# Substitutions in a nanobody designed against a Treponema Hpt domain

The target is an Hpt domain-containing protein from Treponema sp., possibly represented here by a single domain.

Target sequence: MEEILDIQWGLNLADNDEQLYRTLLEFYLSDNKFDVKELHRLIMISKDEAASYIHRVKGASRQIGAKAASSQGQLIEDILREKATGNLAPLINVFCGIYEKTLKAVNAYLGTEEN

Starting nanobody, numbered sequentially along the chain: EVQLVESGGGLVQAGGSLRLFCAASGFTGPVKYSAWLRQAPGKRREWVALISGSGGTVYADSVKDRFTISRDNAKNTVSLQMNSLKPEDTAIYFCARREKGRPILWGQGTQVTVSS

Folding the sequences together gives this model.
């Protein structure tokens, strides 16, 4: 669960369809809208909406094999949904770092074949 | 010229169903994927469903098991069957298409309103 991007696991989830997997990676880059300022804004307004926001990013991360982002997103979601206790600020900071690394890893994989 | 035109939107009661269609014309290259996205008032645009050029499908968790994306290559259309609709599904729905080596193209959108 600590891997930034587990390609083989993500391919297995996509039924080993390389075209589908690359499409999911491209969609993750183009339509992934994680913005830490938006998450903080939602926390101030509604923890349920904040939880749904991070849940969406967590789910997209899991689908492509981004295990670290998915695992860290789950920790944050559990606290927002009151299924666990903890200090959100440091967990969100860690998530931002993981997310940046995830984007770099996705771009690196997409660069291994001509588009 | 290339075009994507959505249709099939409208007003429906919660629990009901709608089928959206996206007709494509003027495209000549290999498709990487087609997708449906939606934007509710005051919210960010979010992806809903995706179908790859090979026919594989992926759904957002919020619509999984309720929505089905499909493609008719003979008619060059992509459709979205939406069942068990909820007020939260109210949005403008856009289809999108990505061809290899080209930027993503969007349709104009079709309104879906789910009343409680």
């Amino acid at each position: 669960m600590e891997e930034i991007l587990d390609i083989q696991w993500g391919l297995n989830l996509a039924d080993n369809d390389e075209q589908l997997y690359r499409t999911l990676l491209e969609f993750y880059l183009s339509d992934n809208k994680f913005d830490v300022k938006e998450l903080h804004r939602l926390i101030m307004i509604s923890k349920d909406e904040a939880a749904s926001y991070i849940h969406r990013v967590k789910g997209a991360s899991r689908q492509i094999g981004a295990k670290a982002a998915s695992s860290q997103g789950q920790l944050i979601e559990d606290i927002l949904r009151e299924k666990a206790t903890g200090n959100l600020a440091p967990l969100i900071n860690v998530f931002c770092g993981i997310y940046e690394k995830t984007l770099k890893a996705v771009n690196a994989y997409l660069g291994t074949e001509e588009n | 010229e290339v075009q994507l035109v959505e249709s099939g939107g409208g007003l429906v009661q919660a629990g009901g169903s709608l089928r959206l269609f996206c007709a494509a014309s003027g495209f000549t290259g290999p498709v990487k994927y087609s997708a449906w996205l939606r934007q509710a008032p005051g919210k960010r645009r979010e992806w809903v469903a995706l179908i790859s050029g090979s026919g594989g499908t992926v759904y957002a968790d919020s619509v999984k098991d309720r929505f089905t994306i499909s493609r008719d290559n003979a008619k060059n259309t992509v459709s979205l069957q939406m069942n068990s609709l909820k007020p939260e599904d109210t949005a403008i729905y856009f289809c999108a298409r990505r061809e290899k080596g080209r930027p993503i193209l969007w349709g104009q959108g079709t309104q879906v309103t789910v009343s409680s």

All structures and outcomes described here come from model predictions, and none has been measured experimentally.

Trial 1. S54Y and R98Y place tyrosines in CDR2 and CDR3 of the starting design, the first incumbent. Binder S54 donates a hydrogen bond to target D17, and binder R98 forms a salt bridge with target E26. The variant ranks worse and is discarded. It has no reliably predicted binding mode, so its contacts cannot be read. Giving up two polar interactions with acidic residues is a plausible cost, but the share of each substitution is unknown.

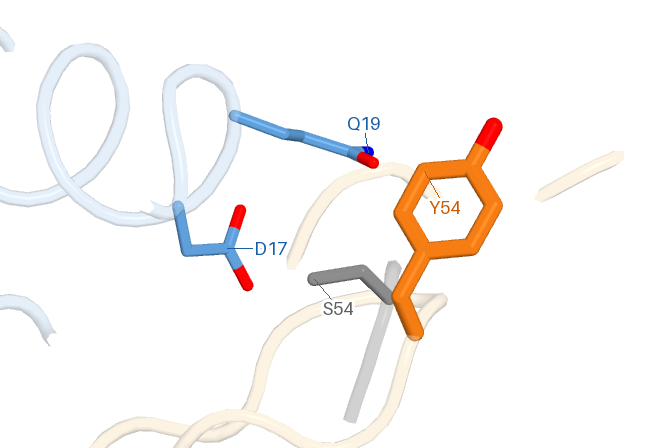
S54Y is shown near target D17 and Q19, with the variant laid onto the earlier design's pose, the old side chain gray, the new one orange and target residues blue. Here and below, any dashes link polar atoms that lie close in one sampled model; the text follows the consensus of the predictions, so the two can differ.

Trial 2. K32E reverses a charge in CDR1, where the lysine makes a salt bridge with target E26 and a backbone hydrogen bond with target T23. Predicted affinity rises sharply, and the variant becomes the incumbent. The glutamate rests against target Q19, and contacts appear elsewhere: binder W47 meets target L24, binder S52 hydrogen-bonds to target D17, and binder T57 makes a backbone hydrogen bond with target D15. Releasing the lysine's interactions may let CDR2 settle more closely against the target. A salt bridge is not necessarily worth keeping if the rest of the interface fits better without it.

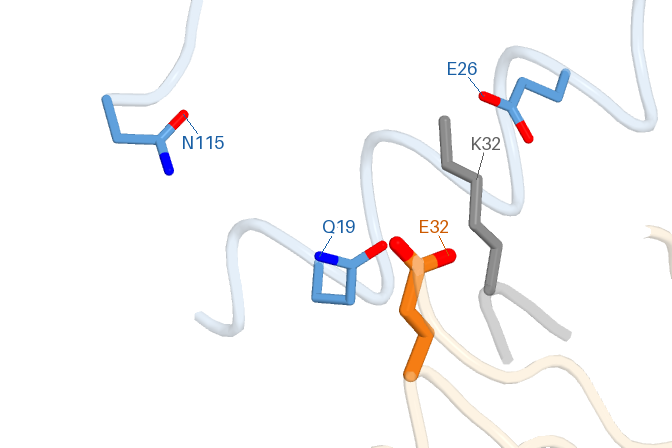
K32E is shown with target Q19, E26 and N115.

Trial 3. G56F puts an aromatic ring on a CDR2 glycine that only grazes target D15, D17 and L20. The substitution is predicted to be severely damaging, and the incumbent stays. The model cannot place the variant on the target with any assurance. There may be no room for a side chain here, or the loop may need a backbone conformation that only glycine adopts easily.

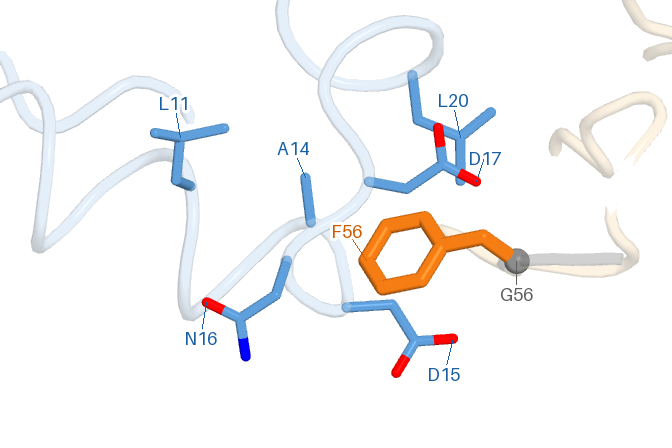
G56F, with the variant laid onto the earlier design's pose, is shown near target A14, D15, N16, D17 and L20.

Trial 4. Y33W and S52R enlarge a residue in each of CDR1 and CDR2. Binder Y33 lies against target T23 and F27, while binder S52 hydrogen-bonds to target D17 and touches target L20. This variant is a much poorer predicted binder and is dropped. No dependable pose emerges. Arginine could in principle pair with an aspartate, but it is far longer than the serine that already reaches one. Crowding at either position could account for the result.

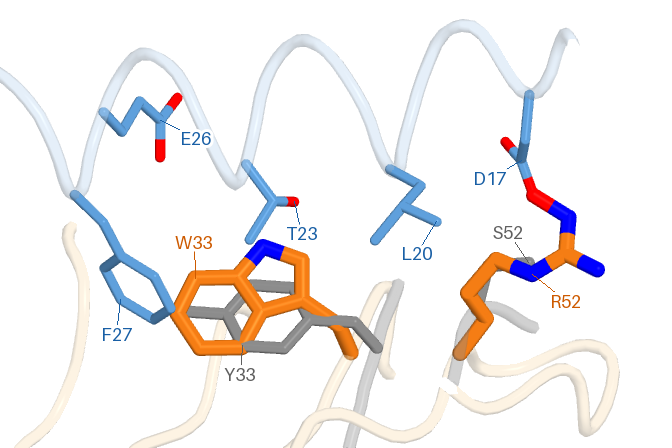
S52R and Y33W are shown with target D17, L20, T23, E26 and F27.

Trial 5. E32K restores the original CDR1 lysine, and I104V shortens a CDR3 residue. Binder E32 contacts target Q19, whereas I104 has no persistent contact with the target. The pair ranks far lower than the incumbent, and neither substitution is kept. K32 still touches target Q19 and V104 remains out of contact, but binder W47 loses target F27, binder V58 loses target A14, and the backbone hydrogen bond from binder T57 to target D15 disappears. Since trial 2 isolates the opposite change at position 32, the lysine is the likelier cause, though the valine may contribute.

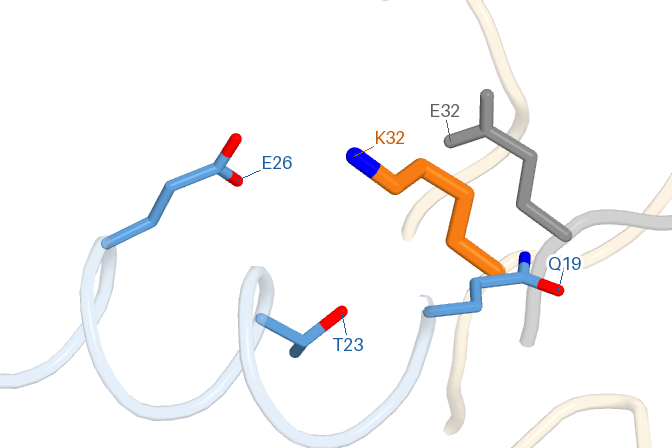
E32K is shown with target Q19, T23 and E26.

Trial 6. G56K offers a flexible, positively charged side chain at the CDR2 glycine that brushes target D15, D17 and L20. Predicted affinity falls steeply, leaving the incumbent in place. The binding mode is again uncertain, despite the nearby aspartates that might attract a lysine. Because such different residues as phenylalanine and lysine both fare badly, the constraint is probably one of space or backbone geometry.

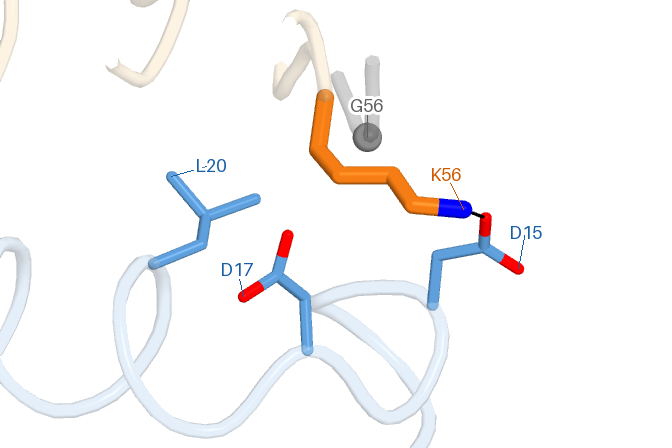
G56K is shown with target D15, D17 and L20.

Trial 7. Y33F removes a hydroxyl group in CDR1, and L50S makes a CDR2 residue small and polar. Binder Y33 contacts target T23 and F27, and binder L50 spans target L20, T23, L24 and F27. The combination ranks far worse and is set aside. It yields no trustworthy model of the complex. L50S is the more drastic change, since serine can hardly cover this largely hydrophobic helix face, but the two substitutions are not separated.

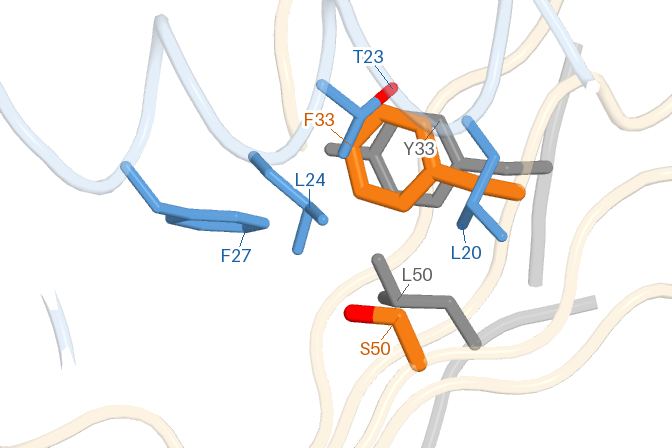
L50S and Y33F are shown with target L20, T23, L24 and F27.

Trial 8. S54K and T57K add positive charge to CDR2. In the incumbent, S54 hydrogen-bonds to target D17, and T57 makes a backbone hydrogen bond with target D15. The pair is predicted to be advantageous, and both lysines enter the new incumbent. K57 preserves the backbone bond, K54 only skims target D17, and binder Y33 loses its contact with target F27. No new salt bridge appears, so the contacts do not explain the gain. General attraction toward the acidic target loop is a reasonable inference, although neither lysine can be credited alone.

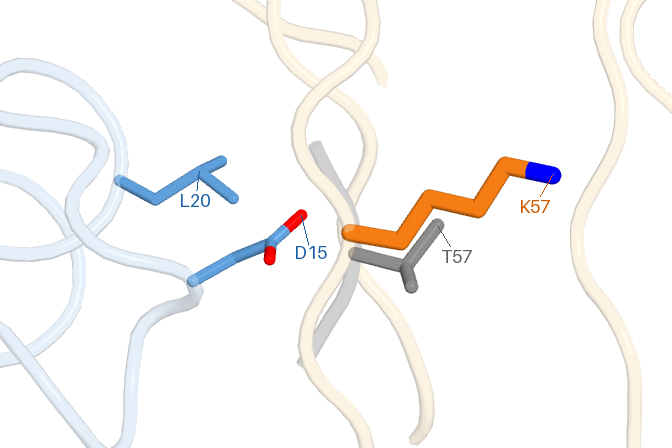
T57K is shown with target D15 and L20.

Trial 9. Y33N and L50F shrink a CDR1 residue and enlarge one in CDR2. Binder Y33 now touches target T23, and binder L50 covers target L20, T23 and F27. The variant ranks much lower and is not retained. N33 hydrogen-bonds to target T23 and touches Q19, while F50 adds target L24 to the leucine's partners. The nanobody shifts, however, separating binder E32 from target Q19 and breaking the backbone bond between binder K57 and target D15. The local gains seem to come at the expense of the overall fit, even though the shift also moves binder R44 away from the like-charged target R56.

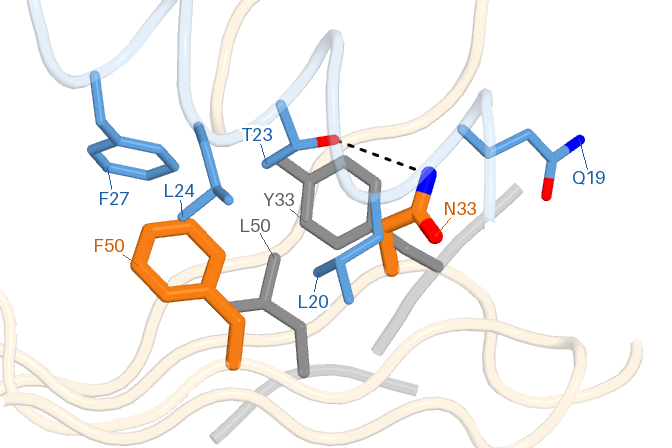
L50F and Y33N are shown with target Q19, L20, T23, L24 and F27.

Trial 10. Y33L and S34N alter adjacent CDR1 residues. Binder Y33 lies against target T23, and S34 makes no lasting contact with the target. The result is a better predicted binder, which takes over as the incumbent. L33 keeps the contact with target T23, and N34 stays out of contact. Elsewhere, binder L37 reaches target F27, binder L50 reaches target L24, and binder R98 gains a hydrogen bond to target T23. Binder R44 also leaves the vicinity of target R56. A compact hydrophobic residue at 33 may allow closer seating on the helix, but N34 could also help by shaping the loop.

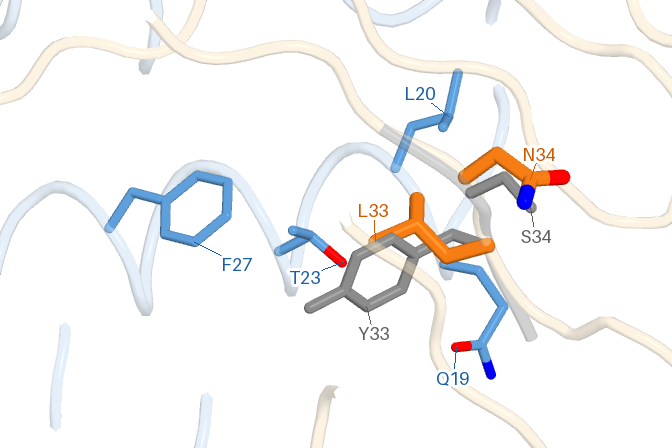
Y33L and S34N are shown with target Q19, L20, T23 and F27.

Trial 11. I51V and V58F both lie in CDR2. Binder I51 makes only marginal contact with target L20, while V58 nestles against target A14, L20 and L24. Predicted affinity falls a long way, and the incumbent stands. V51 has no stable target contact, and F58 reaches target L13 while giving up L24. Binder A35 gains target F27, but binder L37 loses it, binder L50 loses target T23, and the backbone bond from binder K57 to target D15 breaks. The ring may wedge the surfaces out of register, though an effect of I51V cannot be excluded.

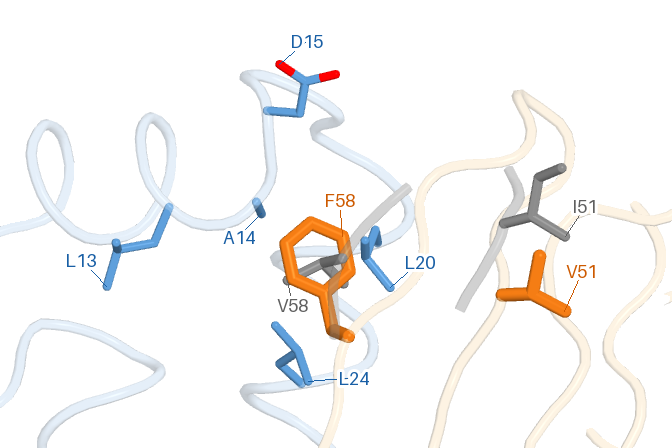
V58F and I51V are shown with target L13, A14, D15, L20 and L24.

Trial 12. G56I and V58F add hydrophobic bulk to CDR2, at the glycine lightly touching target D15, D17 and L20 and the valine contacting target A14, L20 and L24. Together they are predicted to be highly damaging, so both are discarded. The placement of the variant is too uncertain to interpret. The outcome agrees with the earlier replacements of G56, but V58F also appears in the poorly ranked trial 11, and either substitution might suffice.

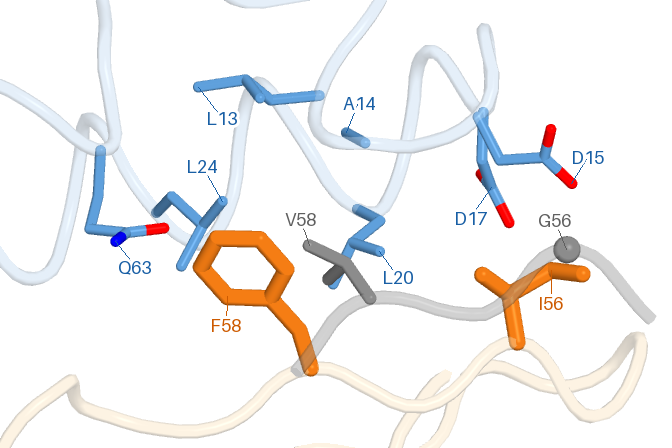
V58F and G56I are shown with target L13, A14, D15, D17, L20, L24 and Q63.

Trial 13. L50F is now made alone, replacing the CDR2 leucine that contacts target L20, T23, L24 and F27. It ranks worse than the incumbent, and leucine stays. The phenylalanine retains target T23, L24 and F27 but loses L20, and framework residue R45 of the binder loses its salt bridge with target D31. A flat, rigid ring probably follows this surface less well than a branched aliphatic chain, even though both are hydrophobic.

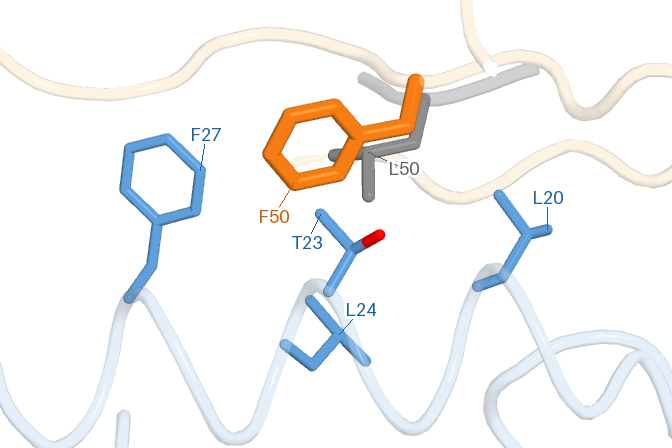
L50F is shown with target L20, T23, L24 and F27.

Trial 14. V58L lengthens by one carbon the CDR2 side chain that sits against target A14, L20 and L24. The variant is a poorer predicted binder and is not carried forward. Of those partners, L58 keeps only target L24. Backbone hydrogen bonds are also lost, from binder K57 to target D15 and from binder Y59 and D61 to target Q63. As with phenylalanine, the larger residue seems to displace the neighboring backbone, which suggests that valine's short, beta-branched shape suits the available space.

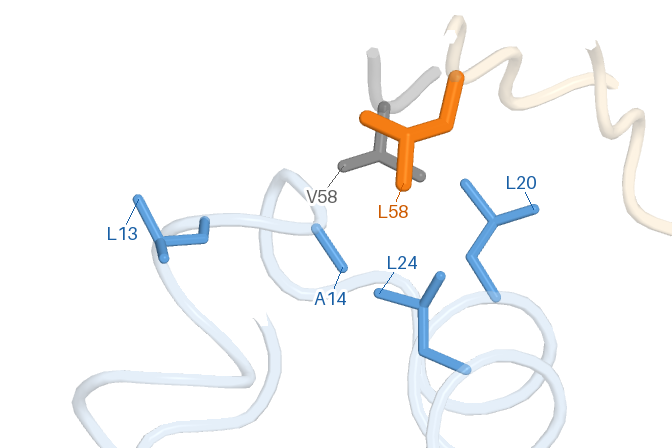
V58L is shown with target L13, A14, L20 and L24.

Trial 15. E32N removes a negative charge from CDR1, and K57D reverses a positive one in CDR2. Binder E32 rests on target Q19, and K57 makes the backbone hydrogen bond with target D15. The pair ranks far lower, so the incumbent is unchanged. N32 has only glancing contact with target Q19 and E114. D57 keeps the backbone bond but brings its carboxylate close to that of target D15. Binder D61 loses its packing and backbone bond with target Q63, and binder R98 loses its hydrogen bond to target T23. New packing by binder L33, A35 and R45 does not compensate. Charge repulsion is a likely contributor, although the weaker contact at position 32 may matter too.

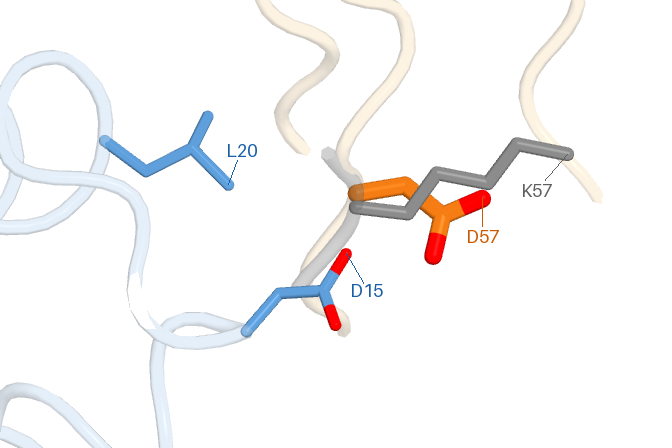
K57D is shown with target D15 and L20.

Trial 16. Y59K replaces a CDR2 tyrosine that interacts with target Q63 through a backbone hydrogen bond. The substitution is predicted to be tolerated, with essentially no change in rank, and the incumbent keeps its tyrosine. K59 makes the same bond. The side chain apparently contributes little here, and extra positive charge at this position brings no evident benefit.

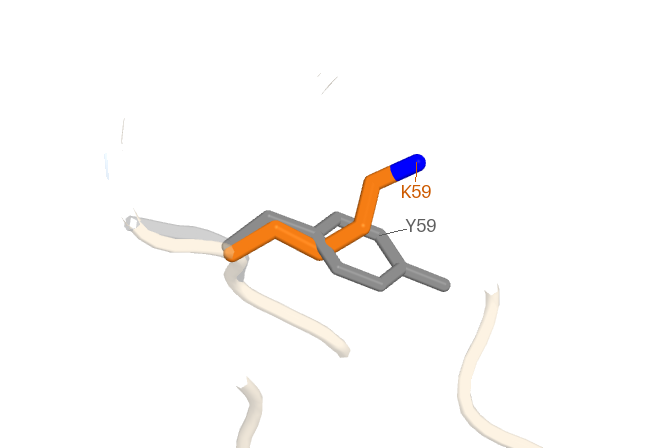
Y59K is shown, with no target residue close enough to be drawn.

Trial 17. L50V shortens the CDR2 leucine that covers target L20, T23, L24 and F27. It is paired with R98Y in CDR3, where the arginine hydrogen-bonds to target T23 and forms a salt bridge with target E26. Predicted affinity falls markedly, and both substitutions are dropped. V50 reaches only target L20 and F27, while Y98 trades the polar interactions for contact with target F27. Binder L33 gains target L20, but binder S52 loses it, binder L37 loses target F27, and the salt bridge between binder R45 and target D31 goes. Reduced hydrophobic coverage and lost charge pairing could each explain the decline.

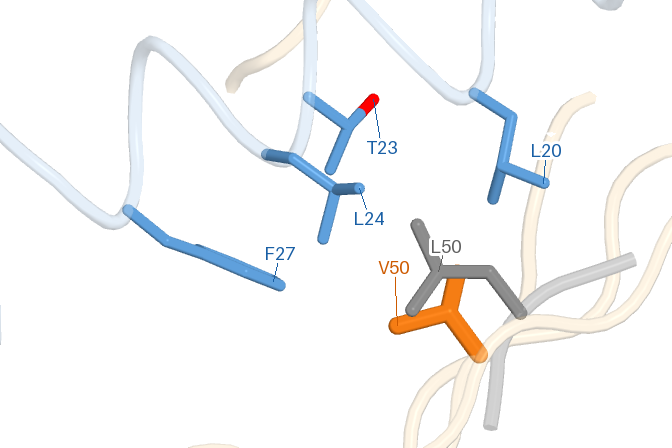
L50V is shown with target L20, T23, L24 and F27.

Trial 18. K54L exchanges the CDR2 lysine at the fringe of target D17 for an uncharged, hydrophobic residue. The variant ranks lower, and the lysine is retained. L54 makes similarly faint contact with target D17, so the contacts do not account for the difference. A longer-range attraction between lysine and the acidic loop would fit, as would a penalty for placing leucine in polar surroundings.

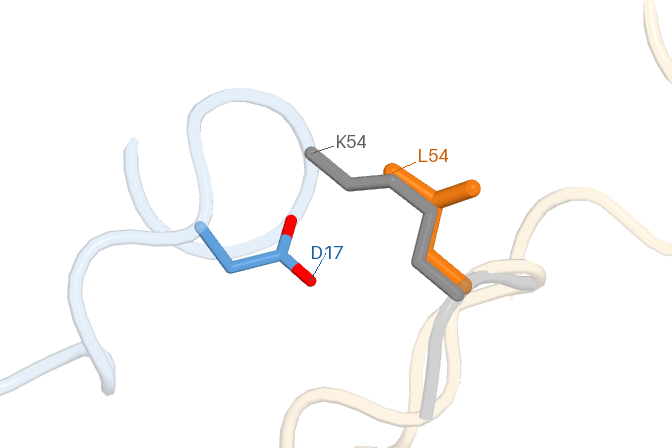
K54L is shown with target D17.

The best design overall is the incumbent from trial 10, which carries K32E, Y33L, S34N, S54K and T57K. It ranks far better than the starting nanobody, and its interface is predicted with confidence.

Final sequence: EVQLVESGGGLVQAGGSLRLFCAASGFTGPVELNAWLRQAPGKRREWVALISGKGGKVYADSVKDRFTISRDNAKNTVSLQMNSLKPEDTAIYFCARREKGRPILWGQGTQVTVSS

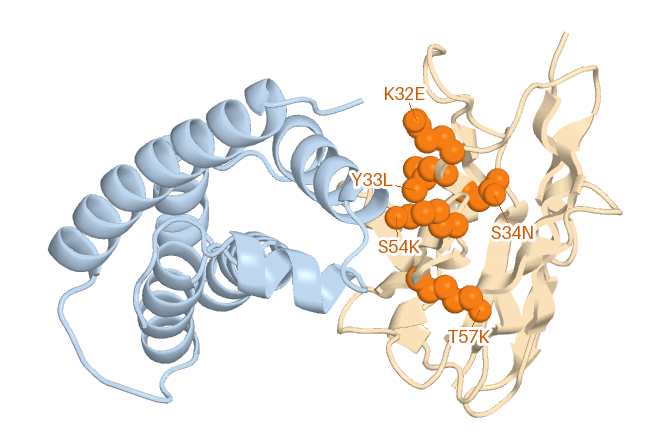
The whole final complex is shown with the target pale blue, the binder pale orange and the side chains that differ from the start as orange spheres.

Against this target, the predictions favor closely fitted hydrophobic side chains over the helical surface formed by target A14, L20, T23, L24 and F27. Leucine at binder position 50 and valine at 58 carry this contact, supported by framework L37 and W47. In CDR1, the predictions favor glutamate over lysine at binder position 32, beside target Q19, and leucine at 33 against target T23, although that leucine is tested only together with N34.

Around this core, the favored design meets the acidic loop at target D15 and D17 with a small hydrogen-bonding serine at binder position 52, glycine at 56, and lysines at 54 and 57. Salt bridges join binder R98 to target E26, binder R45 to target D31, and binder D61 to target R62. Backbone hydrogen bonds link binder position 57 to target D15 and binder positions 59 and 61 to target Q63, and position 59 accepts either tyrosine or lysine.

The predictions argue against replacing binder G56, enlarging V58, changing the size of L50, or putting leucine at 54. With less certainty, because these changes occur only in pairs, they also disfavor an acidic residue at binder position 57, tyrosine at 98, and added bulk at 33 and 52.